# Mutations in a minibinder against a bacterial phosphoesterase

The target is a bacterial phosphoesterase.

Target sequence: MRVIVISDTHGNYPALEKVFMRNTDADWLIHLGDGERELDRFVVSHPELSQKIIHVAGNCDYNSLSPEHFILPLPGGHRILATHGHLYGVNSSRERLKMLARANKCDIILFGHTHERFECTENGFKIMNPGSASCPRDGRPPSFGHIDISPAGIVLNIVSI

Starting binder sequence: MSDAELRRQAILWQVARRAYLMEKYADDKEVVEEFYRQVINLLREIGDDEGIRRWTERYRRSQ

The two are predicted to dock like this:
């Protein structure tokens, strides 16, 4: 199983389209927020892909109908907690995200908001911020994440666009 | 929440977003028709027969 993760596209439709169209064979396409306008445009332009698309609302997604966090059950008893993270103090720590994940039996935590890549395995959690696809703040190129899930385990990768 | 309850919640959010997009892009008949089919399939997955009847009637009236 493969999950593609993008975040903080901030109006960069070409970056969003490039990542998603190169990965249409993925099982899930997750947008972690701050890009609802271009995601809506993508969904309308590629409606056959909409059932694979998950969106959570970021702090810039005004009046969004998307949830502020999403729990995605996966094969092998895995669960993803997906959130933008702005309501959970992610600029300071991941502790609130870990508490929410534990309460919902999630072992994979995806967040955005900071525009900084992050990857960590700790205390039974795999945690990733894919960075910003548009305007990274960590001095690295724009990026996205992918997750491979198999009987061998869970592999997180952050990839430059 | 169980995996089934999480799936039901996800489906209801997907229906709400499609309803919004169908209104926003109402002039694009191909988009409206495709999203209508997807709404019916989503409602069928959670067994919402009343929802299917309401959406089928809504679509027929919009023809």
């Amino acid at each position: 199983m493969r999950v593609i993760v993008i975040s903080d596209t901030h109006g960069n439709y070409p970056a969003l389209e490039k990542v998603f169209m190169r990965n249409t064979d993925a099982d899930w396409l997750i947008h972690l927020g701050d890009g609802e306008r271009e995601l809506d445009r993508f969904v309308v332009s590629h409606p056959e892909l909409s059932q694979k698309i998950i969106h959570v609302a970021g702090n810039c997604d005004y009046n969004s109908l998307s949830p502020e966090h999403f729990i995605l059950p996966l094969p092998g008893g895995h669960r993803i907690l997906a959130t933008h993270g702005h309501l959970y103090g992610v600029n300071s720590s991941r502790e609130r995200l870990k508490m929410l994940a534990r309460a919902n039996k999630c072992d994979i935590i995806l967040f955005g908001h900071t525009h900084e890549r992050f990857e960590c395995t700790e205390n039974g959690f795999k945690i990733m911020n894919p960075g910003s696809a548009s305007c990274p703040r960590d001095g690295r190129p724009p990026s996205f994440g992918h997750i491979d899930i198999s009987p061998a385990g869970i592999v997180l990768n952050i990839v430059s666009i | 929440m169980s995996d089934a309850e999480l799936r039901r919640q996800a489906i209801l959010w997907q229906v709400a977003r499609r309803a919004y997009l169908m209104e926003k892009y109402a002039d694009d008949k191909e988009v409206v028709e495709e999203f209508y089919r997807q709404v019916i399939n989503l409602l069928r997955e959670i067994g919402d027969d009343e929802g299917i009847r309401r959406w089928t009637e809504r679509y027929r009236r919009s023809q």

All structures and binding effects described here are computed predictions, and none is a laboratory measurement.

## The two contact helices and the N-terminus

The first mutant changes binder Phe35 to Leu in helix 2, where the ring rests against target Val43, Val44 and Pro47. Predicted affinity is far lower than for the starting design. The mutant cannot be placed reliably on the target, which suggests that leucine covers too little of this hydrophobic patch.

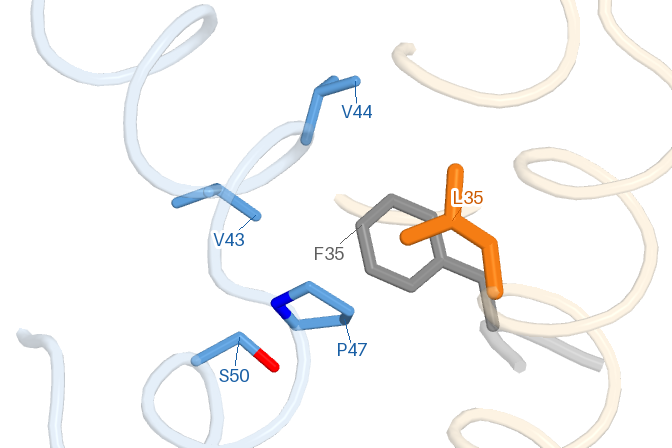
Phe35 to Leu beside target Val43, Val44, Pro47 and Ser50, with the old side chain in gray, the new one in orange and target residues in blue. Each close-up shows one of several predicted models, with close polar atoms joined by dashes; a bond that most other predictions lack is treated as absent in the text.

In binder helix 1, Leu6 to Trp is paired with Arg17 to His. Leu6 lies against target Ile71 and Pro73, while Arg17 forms salt bridges with target Glu36 and Asp40 and a hydrogen bond with Ser66. The predicted effect is strongly negative. The binder sits differently, with Trp6 lacking a consistent partner and His17 meeting target Trp28, Gln51, Lys52 and the Asp27 backbone. Short, mostly neutral histidine probably suits the acidic site poorly, although the bulky tryptophan may also contribute.

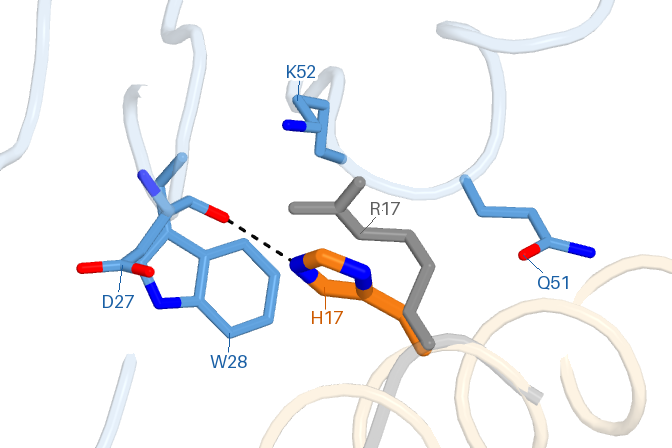
Arg17 to His near target Asp27, Trp28, Gln51 and Lys52, with the old binder superimposed on the new pose.

Met1 to Gln alters the binder's first residue, which makes a backbone hydrogen bond to target Arg79. Predicted affinity is higher, and this mutant becomes the best design so far. The bond persists, and binder Leu21 gains contact with target Val43. A polar side chain may suit the chain end, but the local contacts do not explain the gain.

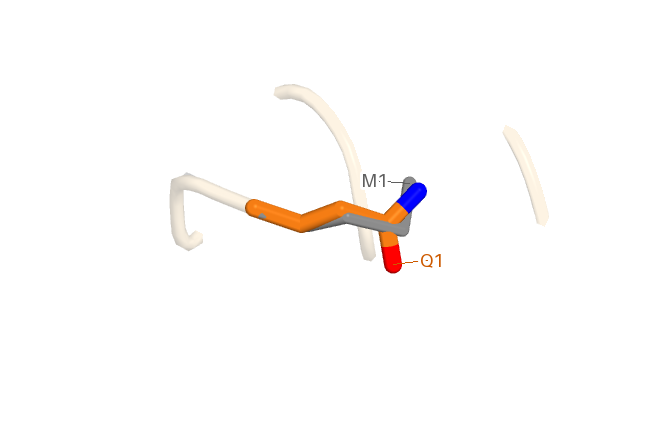
Met1 to Gln, with no target residue near enough to be drawn.

## Helix 1 along the target's strands and acidic patch

With Gln1 in place, Leu6 to Tyr is combined with Arg18 to Tyr. The leucine touches target Ile71 and Pro73, and the arginine hydrogen-bonds to target Ser50. This pair gives much lower predicted affinity. Tyr6 adds target Arg79 and Asn104, and Tyr18 meets target Val43 and Ser50. However, binder Arg17 loses its salt bridge to target Glu36, and binder Gln38 its hydrogen bonds to target Pro47 and Ser50. Accommodating the rings may disturb polar contacts elsewhere.

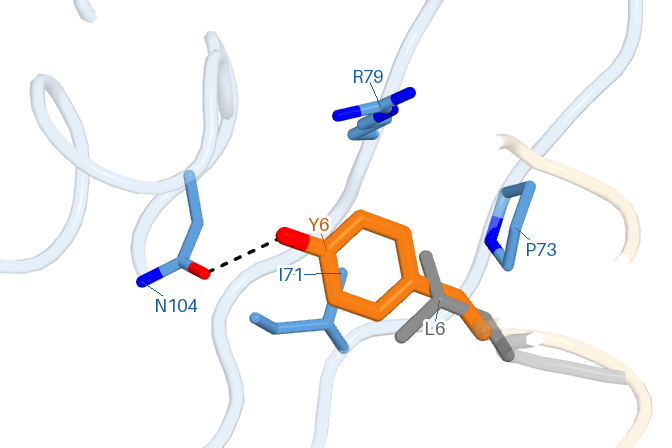
Leu6 to Tyr with target Ile71, Pro73, Arg79 and Asn104.

Leu6 to Asn changes only the binder residue facing target Ile71 and Pro73. Its predicted effect is large and negative. No dependable bound arrangement emerges, so this version of the binder probably relies on the leucine to hold down the start of helix 1.

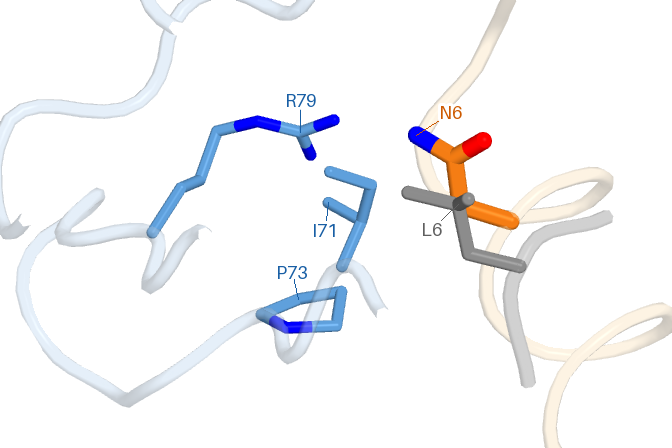
Leu6 to Asn with target Ile71, Pro73 and Arg79.

Leu6 to Phe, at the same site, comes with Ala10 to Ser, where the alanine touches target Phe70. Predicted affinity is far lower. Both positions keep their partners and Phe6 adds target Arg79, so the contacts offer no clear cause. Either a rigid ring at position 6 or a hydroxyl against a nonpolar surface could be costly.

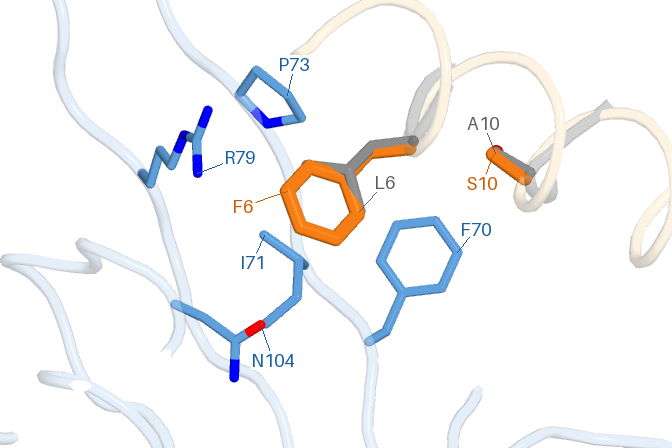
Leu6 to Phe and Ala10 to Ser with target Phe70, Ile71, Pro73 and Arg79.

The next mutant carries Gln1 to Pro, Trp13 to Ser, Phe35 to Leu and Gln38 to Ala. In the best design so far, Gln1 bonds to target Arg79, and Trp13 covers target Ile54, His55, Ser66 and Pro67. Phe35 sits on target Val43, Val44 and Pro47, and Gln38 bonds to target Pro47 and Ser50. The predicted effect is strongly negative. Pro1 keeps the backbone bond, but Ser13 retains only target Pro67, Leu35 only target Pro47, and Ala38 hardly reaches the surface. Shrinking several side chains probably sacrifices too much packing.

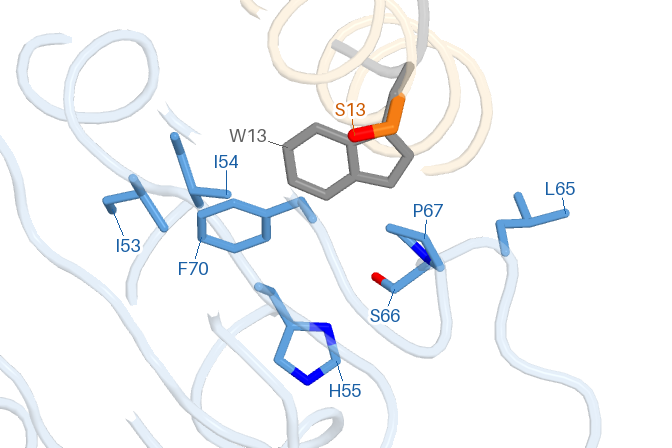
Trp13 to Ser with target Ile54, His55, Ser66, Pro67 and Phe70.

Gln14 to Val and Arg17 to Met replace, respectively, a residue that grazes target Gln51 and Ile53 and the partner of target Glu36 and Asp40. Much lower predicted affinity results, and the binder's placement becomes uncertain. Methionine cannot form salt bridges, making the lost charge a plausible cause, though valine's weak helix preference may also matter.

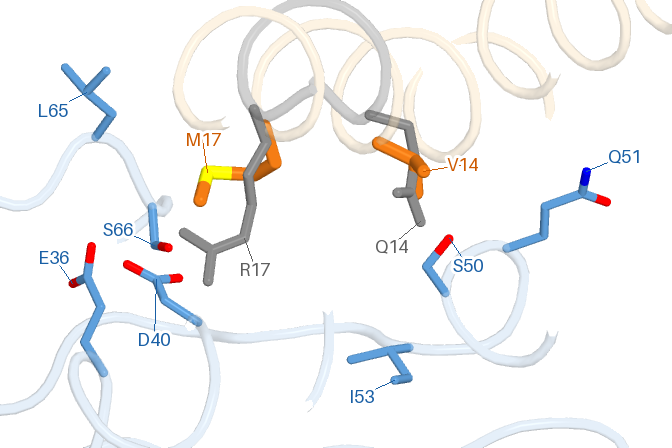
Arg17 to Met and Gln14 to Val with target Glu36, Asp40, Gln51 and Ile53.

Trp13 to Ser now appears alone, at the binder position covering target Ile54, His55, Ser66 and Pro67. Predicted affinity is far lower. Serine only brushes target Pro67, and binder Leu21 loses target Val43. The broad indole ring apparently spans a surface that a small polar residue cannot.

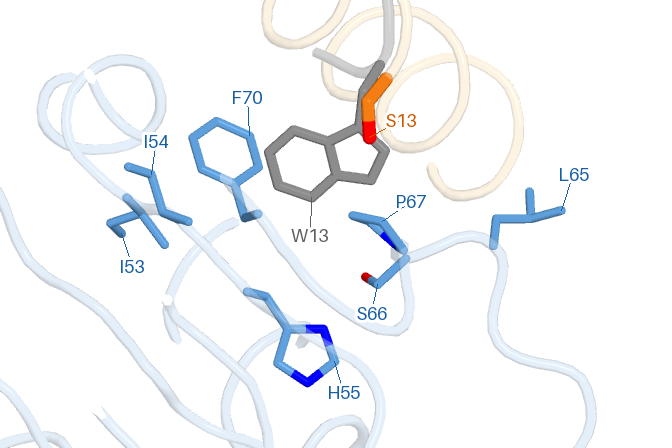
Trp13 to Ser with target Ile53, Ile54, His55, Ser66 and Pro67.

## The surface around target Trp28, Ile54 and Phe70

Ala10 to Val, facing target Phe70, is paired with Arg54 to Glu, at a binder helix 3 position with no lasting target contact. The predicted effect is positive, and both mutations are carried forward. Val10 still meets target Phe70, Glu54 stays off the interface, and binder Trp13 gains contact with target Ile53 and a hydrogen bond to Ser66. Valine may fill the nonpolar site better, but its effect cannot be separated from the charge reversal.

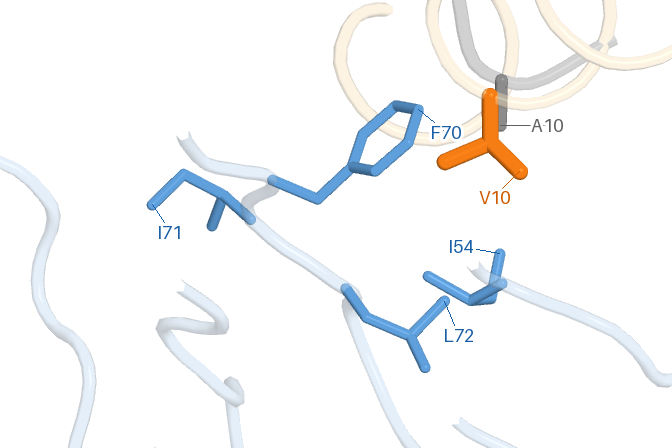
Ala10 to Val with target Ile54, Phe70, Ile71 and Leu72.

Helix 1 next receives Leu6 to Asn, Arg7 to Phe, Gln14 to Ile and Arg18 to Asn. Beforehand, Leu6 touches target Ile71, Pro73 and Arg79, and Arg7 skims target Pro73. Gln14 bonds to the target Gln51 backbone, and Arg18 to target Ser50. Predicted affinity is higher, making this the best design so far.

Phe7 lies against target Trp28 and Pro73, and Ile14 against target Trp28, Gln51 and Ile54. Asn6 keeps target Ile71 and Pro73, and Asn18 keeps a bond to the target Ser50 backbone. Binder Val10 adds target Ile54 and Leu72, while binder Trp13 loses target Ile53, Ile54 and His55. New hydrophobic packing around target Trp28 may explain why Asn6 is now tolerated, although no single mutation can be credited.

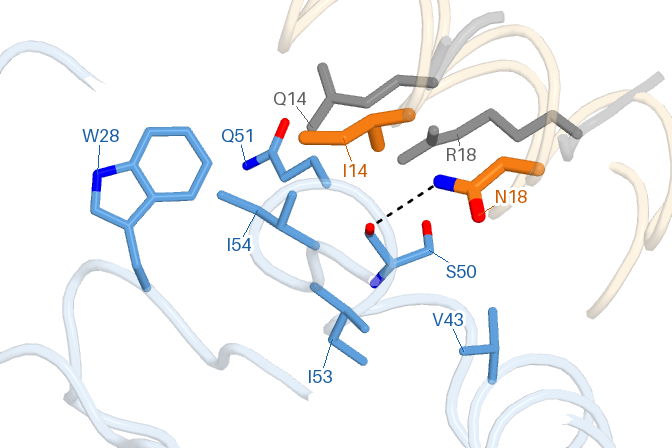
Gln14 to Ile and Arg18 to Asn with target Trp28, Ser50, Gln51 and Ile54.

## The flanks and contact face of helix 1

Ala16 to Lys changes a binder residue in marginal contact with target Leu65. Predicted affinity is about the same, and the mutation is not kept. Lys16 remains peripheral, probably pointing toward solvent. Changes elsewhere may offset one another, as binder Trp13 regains target Ile54 and His55 while binder Arg17 loses its bridge to target Glu36.

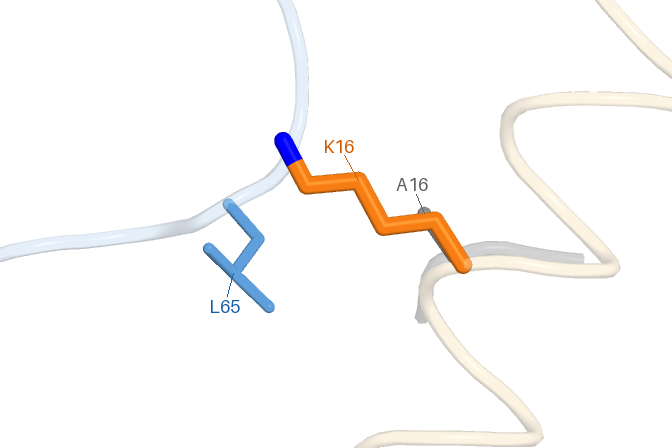
Ala16 to Lys beside target Leu65.

Ala19 to Thr affects a binder position with no regular partner on the target. The predicted effect is neutral, so alanine stays. Threonine finds no partner either, consistent with a site outside the interface.

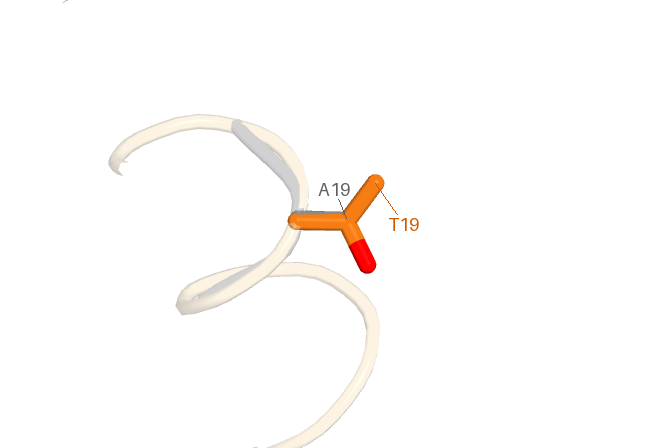
Ala19 to Thr, with no target residue close enough to appear.

Val10 to Arg replaces the side chain nestled against target Ile54, Phe70 and Leu72. Predicted affinity is far lower, and the binder has no well-defined position on the target. A long, charged residue probably cannot fit this nonpolar site or repay the cost of shedding its water.

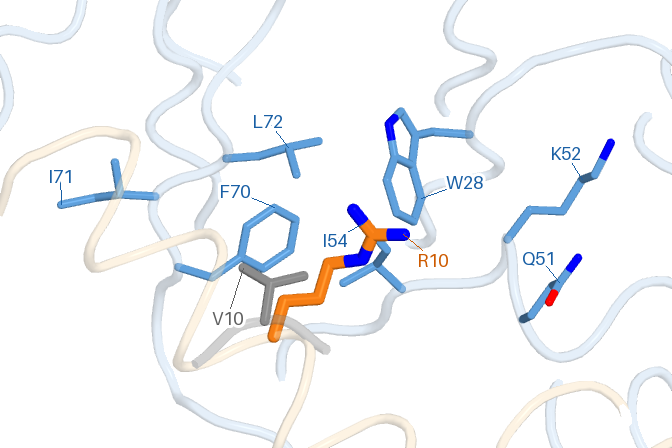
Val10 to Arg, overlaid on the earlier design's pose, with target Trp28, Ile54, Phe70 and Leu72.

Gln1 to Met and Asn18 to Arg restore starting residues at positions that hydrogen-bond to target Arg79 and Ser50, respectively. The predicted effect is negative. Met1 makes only faint contact with target Arg79, while Arg18 bonds to target Ser50 and the Ile53 backbone. Binder Ile14 loses target Ile54, and binder Arg17 loses target Leu39 and His55. The added hydrogen bonding may not offset these losses and the looser N-terminus.

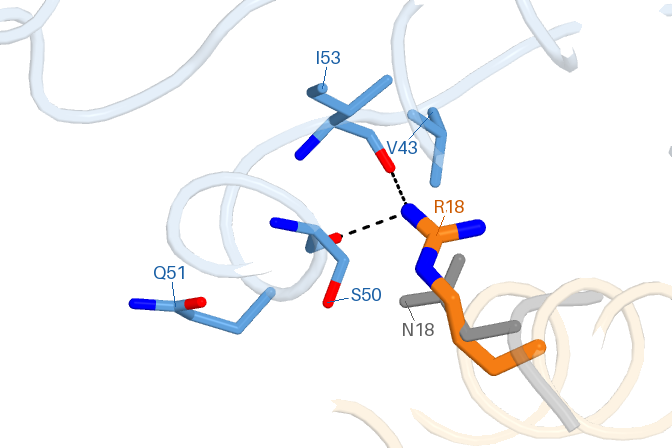
Asn18 to Arg with target Val43, Ser50, Gln51 and Ile53.

## The regions near target Arg79 and Pro47

Gln1 to Ile accompanies Asp3 to Arg. Both original residues engage target Arg79, Gln1 through a backbone bond and Asp3 through a salt bridge, and Asp3 also touches target Pro73. Predicted affinity is much lower. Arg3 keeps target Pro73 and bonds to the Leu74 backbone, but the salt bridge is gone and Ile1 scarcely meets target Arg79. Placing a positive charge near that arginine is a likely penalty.

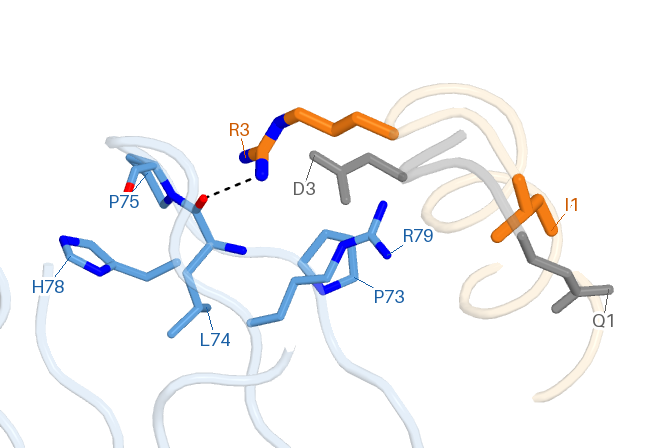
Asp3 to Arg and Gln1 to Ile with target Pro73, Leu74, His78 and Arg79.

In binder helix 2, Glu34 to Met alters a residue lying against target Pro47 and Glu48. Predicted affinity is essentially unchanged, and glutamate is retained. Methionine touches the same residues, suggesting that charge matters little here.

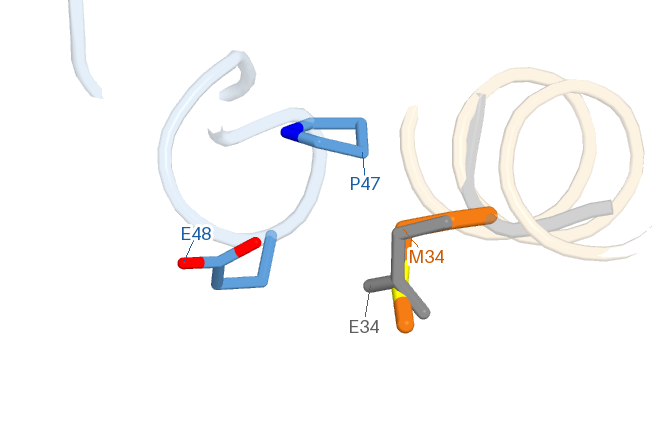
Glu34 to Met with target Pro47 and Glu48.

Another mutant combines Ile14 to Trp, Ala16 to Leu, Glu34 to Asp and Asn41 to Asp. Ile14 fits among target Trp28, Gln51 and Ile54, and Glu34 meets target Pro47 and Glu48. Ala16 and Asn41 lightly touch target Leu65 and Gln51, respectively. The predicted effect is strongly negative, with no trustworthy model of the complex. Crowding by tryptophan at position 14 is plausible, but the other mutations may share responsibility.

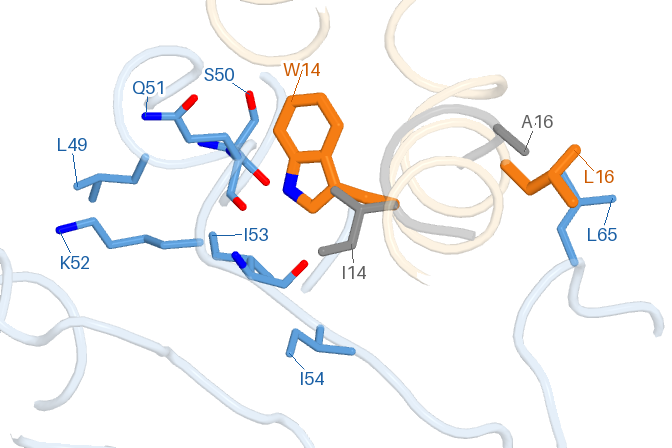
Ile14 to Trp and Ala16 to Leu, overlaid on the earlier design's pose, with target Gln51, Ile53, Ile54 and Leu65.

Asn6 to Leu returns the starting residue to the binder position touching target Ile71 and Pro73. Predicted affinity hardly changes, so asparagine stays. Leucine adds target Arg79, while contacts elsewhere rearrange and binder Arg17 loses its bridge to target Glu36. The choice between these residues mattered greatly earlier, so the packing from binder Phe7, Val10 and Ile14 may have reduced the dependence on position 6.

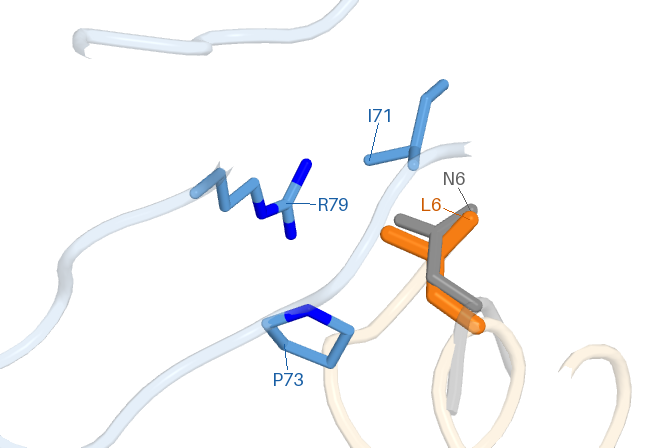
Asn6 to Leu with target Ile71, Pro73 and Arg79.

## The whole interface

The best design overall carries Met1 to Gln, Leu6 to Asn, Arg7 to Phe, Ala10 to Val, Gln14 to Ile, Arg18 to Asn and Arg54 to Glu. Its predicted affinity is far higher than that of the starting design, and its interface is modelled with confidence.

Final binder sequence: QSDAENFRQVILWIVARNAYLMEKYADDKEVVEEFYRQVINLLREIGDDEGIREWTERYRRSQ

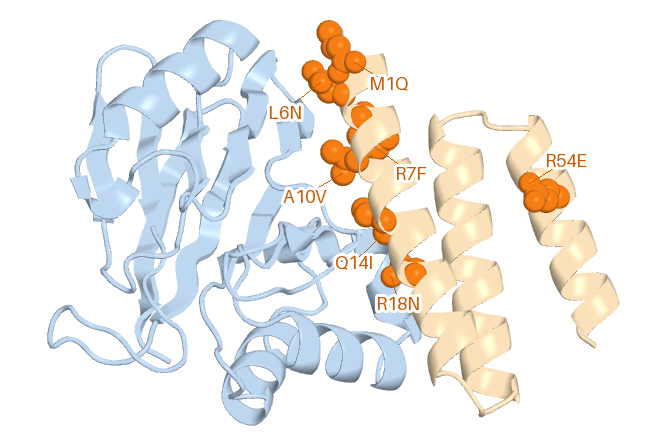
The final complex, with the target in pale blue, the binder in pale orange and side chains that differ from the start as orange spheres.

The predictions favor a hydrophobic face on binder helix 1, with an aromatic residue at position 7 and medium-sized branched residues at 10 and 14. Together these cover target Trp28, Ile54, Phe70, Leu72 and Pro73, although their individual contributions are unresolved. Single mutations support large aromatics at two further binder positions: Trp13 against target Pro67 and its surroundings, and Phe35 against target Val43, Val44 and Pro47.

Around this core, the favored designs match charges, with binder Arg17 facing target Glu36 and Asp40 and binder Asp3 facing target Arg79. They also have glutamine rather than methionine at position 1 and a compact hydrogen-bonding residue at 18 for target Ser50. Binder positions 16, 19 and 34 tolerate the single mutations tried, while position 6 accepts asparagine only in the design with more hydrophobic packing nearby.

The predictions argue against shrinking binder Trp13 or Phe35 and against arginine at position 10. With less certainty, because the mutations came in groups, they disfavor aromatics at 6, tryptophan at 14 and loss of the matched charges at 3 and 17.